Minibinder edits against a Corynebacterium EfeO-type cupredoxin-like domain-containing protein

Target sequence: MDKQIQNFTWALFGLAMAAVLTIAAQHVAPQLLMAEQQPAQVHQAQAGNTVQVRIEGLRFVPDVIEAAPGQQLDIELHNTGDMTHDLVLGSKRTALLHPGQRDHISVTVDRSMQGWCSLPGHRQQGMVLDIRMR

Starting binder sequence (83 residues): DNPIEGELDEDRSLRFHVRAKDEAIEYLEEQGVDDEEAKLEVEDLIDFRFFELKRANGGRPVTDLRLMRREYRAVVDEWLAAR

The site on the target was made mostly of loop residues: Thr84, Arg93, Leu96, His98 and the stretch from Ser118 through Leu119 and Pro120 to Gly121. Beside them lay Trp116 on a strand and Arg123 and Gln124 in a helix. The binder faced this surface with its first and second helices.

All structures and binding outcomes here were computed, and none was measured. Each variant was made from, and compared with, the parent sequence, meaning the best design up to that point.

When F51K was applied to the binder, predicted binding went down sharply. Phe51, on the binder's second helix, had packed against target Pro120, and with lysine there the complex had no reliable pose. An aromatic ring pairs well with the ring of proline, and a flexible, charged chain was probably a poor substitute.

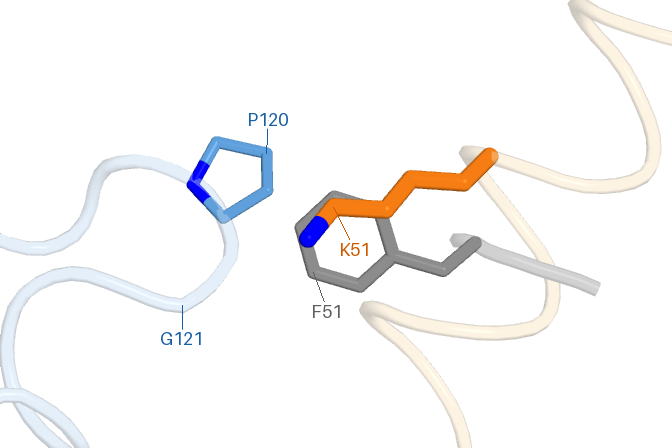
F51K near target Pro120 and Gly121, with the old side chain in gray, the new one in orange and target residues in blue. Each close-up shows one of several predicted models, with close polar atoms joined by dashes; some don't hold up in repeat predictions, and the text doesn't count them.

Carrying D22S, the modelled complex appeared less stable than with the parent sequence. Asp22, on the binder's first helix, had formed a salt bridge with target Arg93, whereas the neutral serine made no lasting contact. The backbone hydrogen bond from binder Leu40 to target Arg123 also disappeared. Losing the charge pair was the likeliest cause.

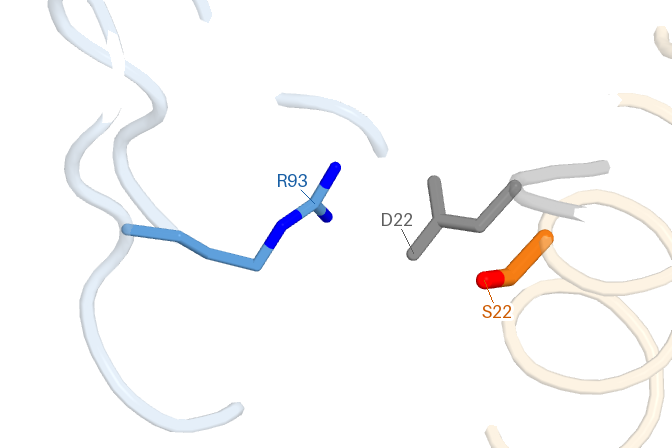
D22S beside target Arg93.

The L14W change seemed to hurt predicted binding badly. Leu14, on the binder's first helix, had nestled among target Thr84, Leu119 and Pro120, and the tryptophan variant could not be placed with confidence. The space that held a leucine may have been too tight for a rigid double ring.

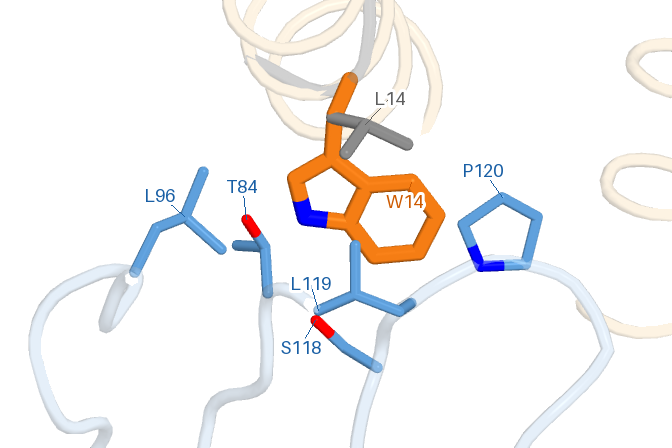
L14W laid onto the earlier design's pose, with target Thr84, Leu96, Ser118, Leu119 and Pro120.

With E43V installed, the design was predicted to be an inferior binder. Glu43, on the binder's second helix, had only grazed target Trp116 and Arg123, and valine only grazed target Gln124. Such faint contacts explained little. The acid may have offered a loose attraction to the arginine, and valine is also less at home in a helix.

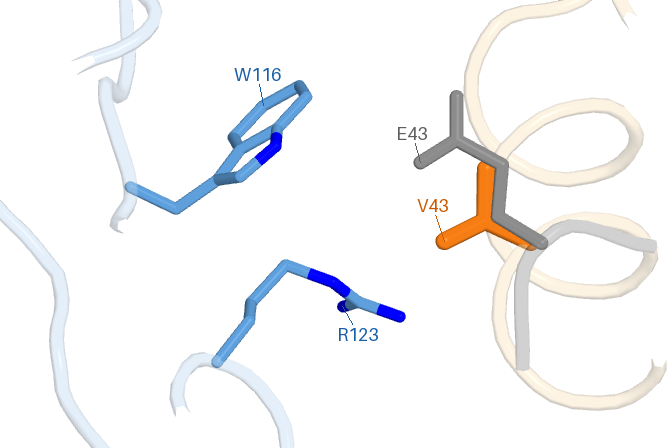
E43V with target Trp116 and Arg123.

Taken on its own, H17F appeared to favor binding in the prediction. His17, on the binder's first helix, had rested on target Pro120. Phenylalanine kept that contact and reached target Leu119 as well, suggesting that a fully nonpolar ring covered this hydrophobic loop better than a polar one. H17F was carried forward into the parent sequence.

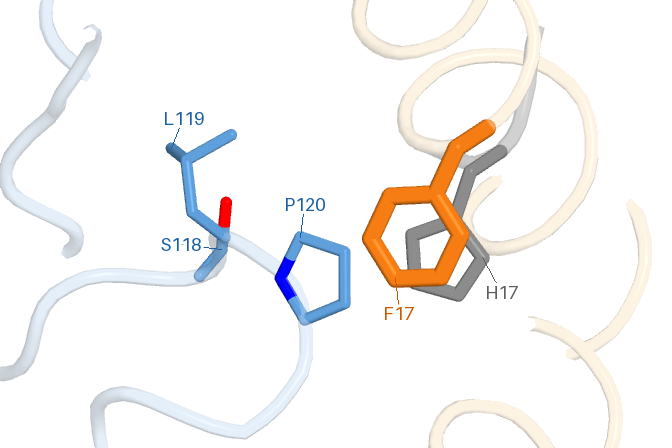
H17F next to target Ser118, Leu119 and Pro120.

Relative to the parent sequence, F50K greatly weakened the predicted association with the target. Phe50, on the binder's second helix, had been another ring against target Pro120, and no dependable pose emerged without it. As at position 51, lysine presumably brought a charge to a surface that offered it no partner.

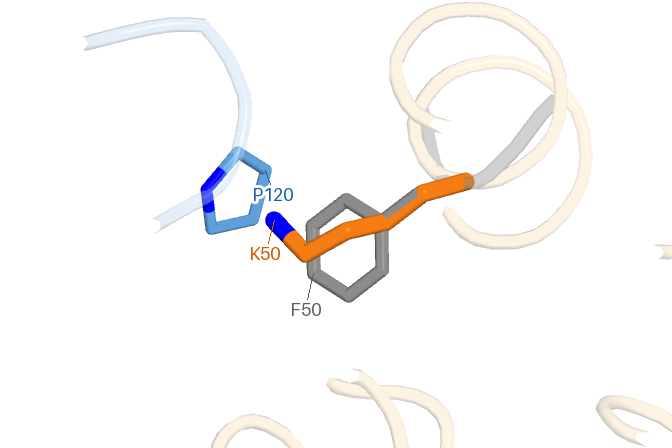
F50K laid onto the earlier design's pose, beside target Pro120.

Applying D47H made computed binding fall steeply. Asp47, on the binder's second helix, had packed on target Pro120 while hydrogen bonding to the backbone of target Gly121 and to target Gln124. Histidine kept only the bond to Gln124. Binder Lys21 also lost its hydrogen bond to the backbone of target Ser118 and came close to the like charge of target Arg93. The compact aspartate seemed to hold the loop in a way that mattered on both helices.

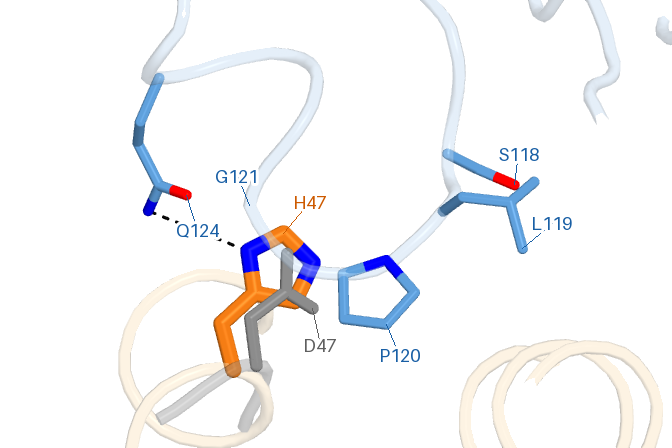
D47H with target Ser118, Leu119, Pro120, Gly121 and Gln124.

The complex carrying F51H was predicted to be less stable than that of the parent sequence. Where binder Phe51 had lain firmly on target Pro120, histidine just brushed Pro120 and Gly121. A ring alone was apparently not enough, and the larger, less polar one made the better contact.

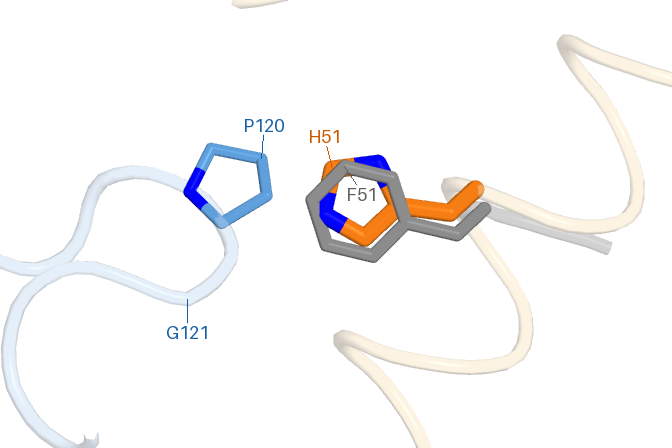
F51H near target Pro120 and Gly121.

The D11S change seemed to do nothing appreciable to predicted binding. Asp11, on the binder's first helix, had packed against target His98 and hydrogen bonded to it, while serine scarcely reached it. That bond probably contributed little, as is common where water can stand in for a partner. The parent sequence kept its aspartate.

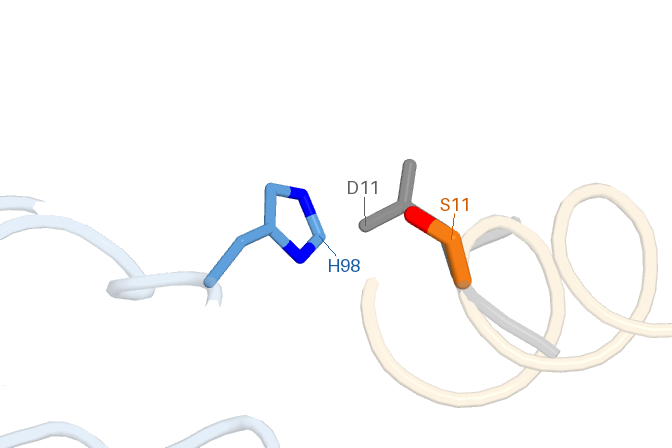
D11S beside target His98.

Once D44W was installed, the design was a poorer binder by prediction. Asp44, on the binder's second helix, had made a salt bridge with target Arg123 and had both hydrogen bonded to and packed on target Gln124. Tryptophan retained only the packing. The hydrogen bonds from binder Leu40 to Arg123 and from binder Asp47 to Gln124 went too, so the aspartate likely supported a polar network that bulk could not replace.

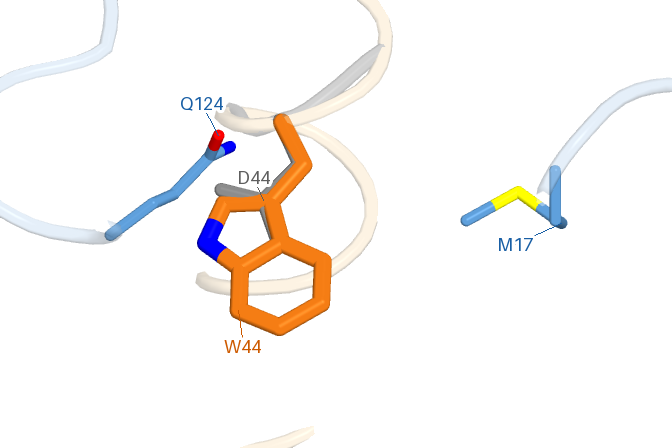
D44W with target Met17 and Gln124, the old binder laid onto the new pose.

By itself, F17Q appeared to disfavor predicted binding strongly. Binder Phe17 had covered target Leu119 and Pro120. Glutamine touched only Pro120, and binder Leu14 lost its own contact with that proline. Like histidine before it, this polar side chain missed Leu119, which supported the inference that the position needed a broad nonpolar face.

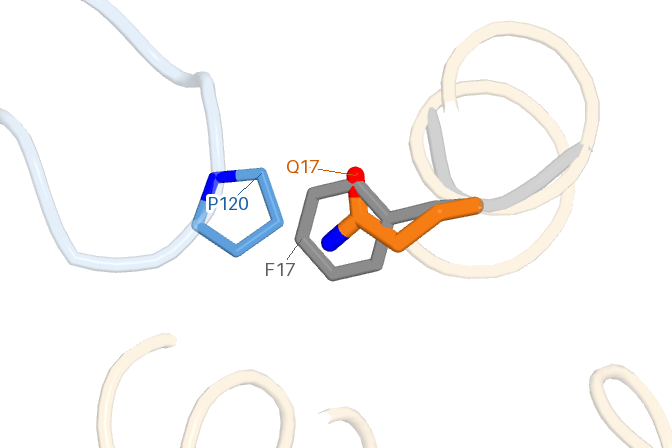
F17Q with target Pro120, the old binder laid onto the new pose.

Compared with the parent sequence, R19E strengthened the computed association with the target. Neither arginine nor glutamate at this position on the binder's first helix made a persistent contact, and binder Asp11 lost its hydrogen bond to target His98, so the contacts did not explain the gain. A more negative binder might suit a site bearing Arg93 and Arg123, but that remained a guess. R19E joined H17F in the parent sequence.

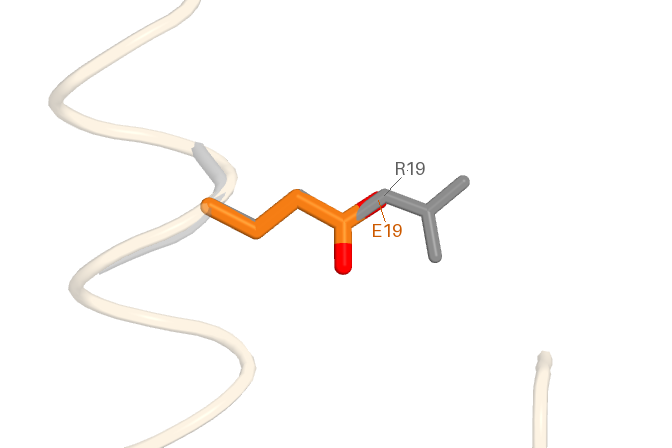
R19E with the old binder laid onto the new pose and no target residue close enough to be drawn.

When D47M was applied, predicted binding went down. Methionine packed on target Pro120, Gly121 and Gln124 but made none of the hydrogen bonds of binder Asp47. On the first helix, binder Leu14 left target Thr84 and binder Phe17 left target Leu119, while binder Lys21 again gave up target Ser118 and approached target Arg93. Added nonpolar contact did not seem to make up for the lost polar anchor.

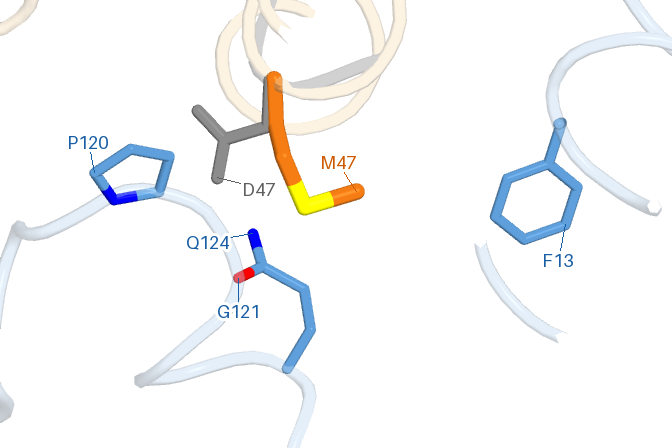
D47M with target Phe13, Pro120, Gly121 and Gln124, the old binder laid onto the new pose.

Carrying D47Y, the modelled complex appeared far less stable than with the parent sequence. Tyrosine lay against target Pro120 and Gly121 without the aspartate's hydrogen bonds. Binder Leu14, Phe17 and Lys21 lost the same contacts as with methionine, although binder Arg15 gained packing on target Leu96. Histidine, methionine and tyrosine had all forfeited the bond to the Gly121 backbone, and the rigid rings fared worst, perhaps because they could not bend out of the way.

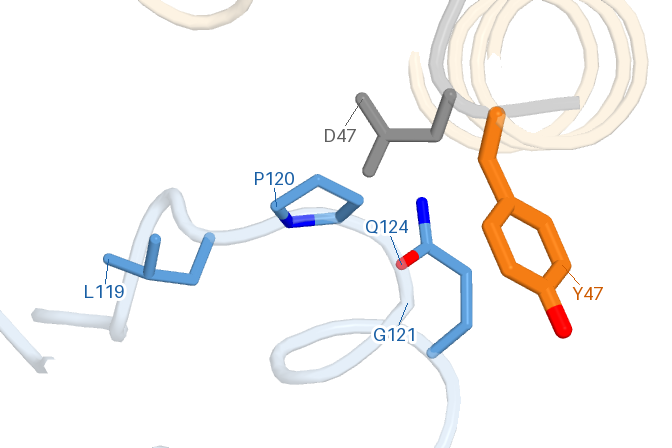
D47Y with target Leu119, Pro120, Gly121 and Gln124.

The F51D change seemed to hurt binding in the prediction. The packing of binder Phe51 on target Pro120 vanished, and aspartate found no stable contact in its place. Acids served elsewhere on this helix, but here a short, charged side chain probably just left the proline less covered.

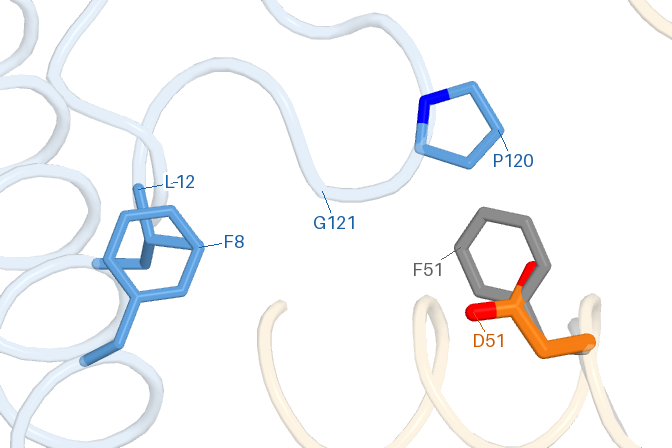
F51D with target Phe8, Leu12, Pro120 and Gly121.

With F51I installed, the binder was expected to be weaker than the parent sequence. The pose shifted, and isoleucine gave up target Pro120 for a glancing touch on target Met17, in the hydrophobic stretch near the target's N-terminus. Together with lysine, histidine and aspartate, this suggested that position 51 depended on the flat shape of phenylalanine as well as its hydrophobicity.

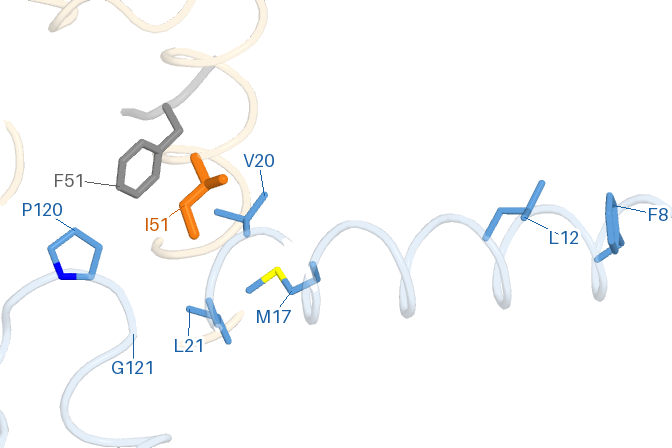
F51I with target Pro120 and Gly121 and the target's N-terminal residues Phe8, Leu12, Met17, Val20 and Leu21.

Taken alone, F48Y appeared to be binding-neutral in the prediction. Neither ring at this position on the binder's second helix stayed in contact with the target, so the added hydroxyl presumably had little to gain or disturb. The edit was not carried forward.

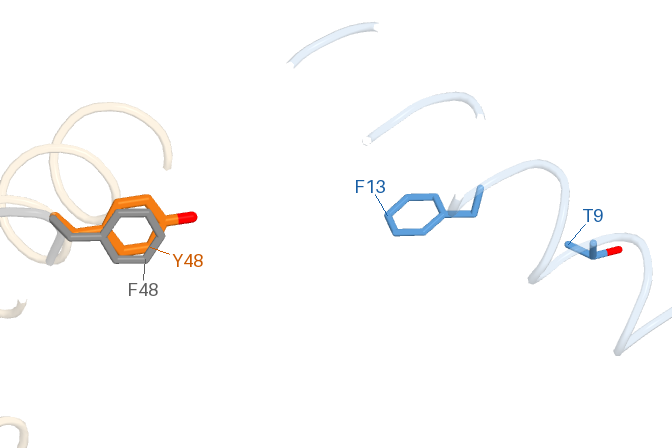
F48Y with target Thr9 and Phe13.

Relative to the parent sequence, L14R weakened the predicted association by a wide margin. Arginine still packed on target Thr84 and Leu119 and added a hydrogen bond to Thr84, but the contact of binder Leu14 with target Pro120 was lost and the pose moved. Both arginine and tryptophan are larger than leucine, which pointed to a snug nonpolar space where a new hydrogen bond could not offset a poor fit.

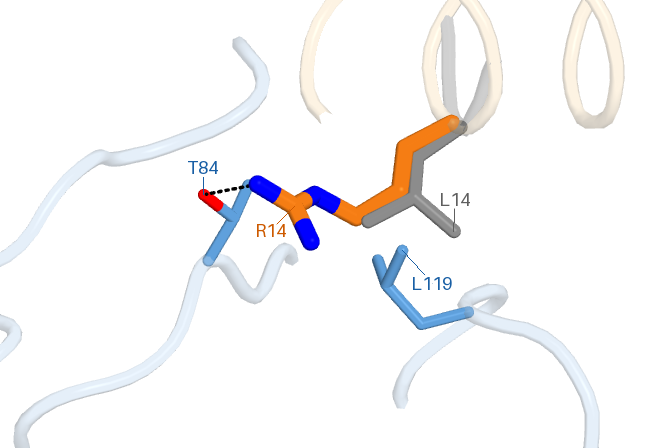
L14R with target Thr84 and Leu119, the old binder laid onto the new pose.

Applying R15K lowered predicted binding. In the parent sequence, Arg15 on the binder's first helix made only light contact with target Leu96, and lysine packed on it more fully. With the charge unchanged and the packing increased, the contacts did not account for the decline.

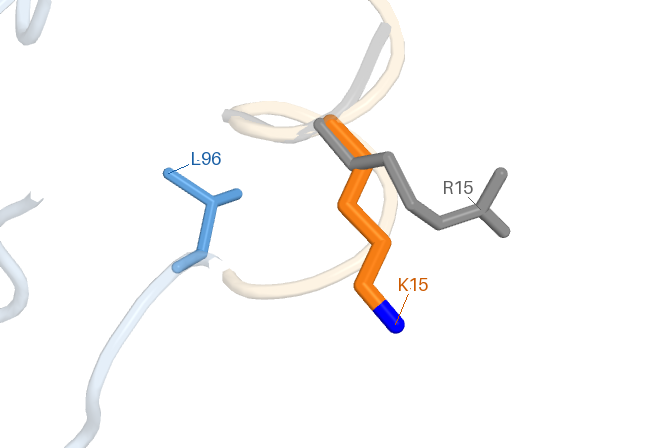
R15K with target Leu96, the old binder laid onto the new pose.

The best design overall was H17F+R19E. It was predicted to bind far better than the starting binder, and its interface was modelled with confidence.

Final binder sequence: DNPIEGELDEDRSLRFFVEAKDEAIEYLEEQGVDDEEAKLEVEDLIDFRFFELKRANGGRPVTDLRLMRREYRAVVDEWLAAR

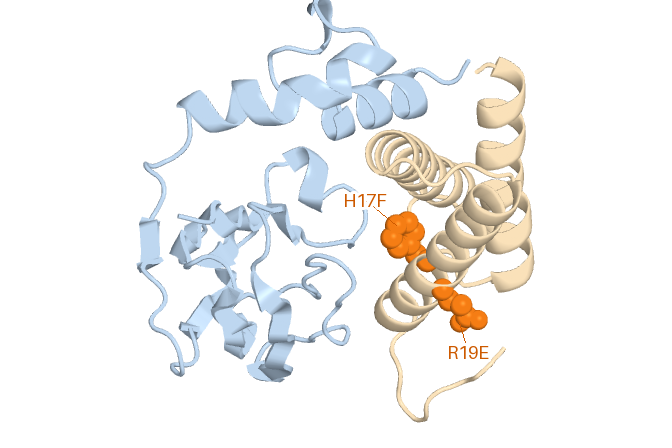
The whole final complex, with the target in pale blue, the binder in pale orange and the side chains changed by H17F+R19E as orange spheres.

The predictions favored a binder that surrounded target Pro120 with well-fitted nonpolar side chains: leucine at binder position 14 and phenylalanine at 17, 50 and 51, with Leu14 and Phe17 also covering target Leu119. Around that core they favored aspartate at binder position 47 for the target's Gly121 backbone and Gln124, at 44 for target Arg123 and Gln124, and at 22 for target Arg93. In the final model, binder Lys21 bonded to the backbone of target Ser118, binder Leu40 lay on target Trp116 and Arg123, and binder Val18 packed on target Leu96, though none of these positions was varied.

Away from the core, the predictions preferred glutamate at binder positions 19 and 43 and arginine at 15, for reasons the contacts left open, and tolerated serine at 11 and tyrosine at 48. They argued against polar or charged replacements for the phenylalanines around target Pro120, isoleucine at binder position 51, side chains larger than leucine at 14, and trading the aspartates at 22, 44 or 47 for residues that gave up their salt bridges or hydrogen bonds.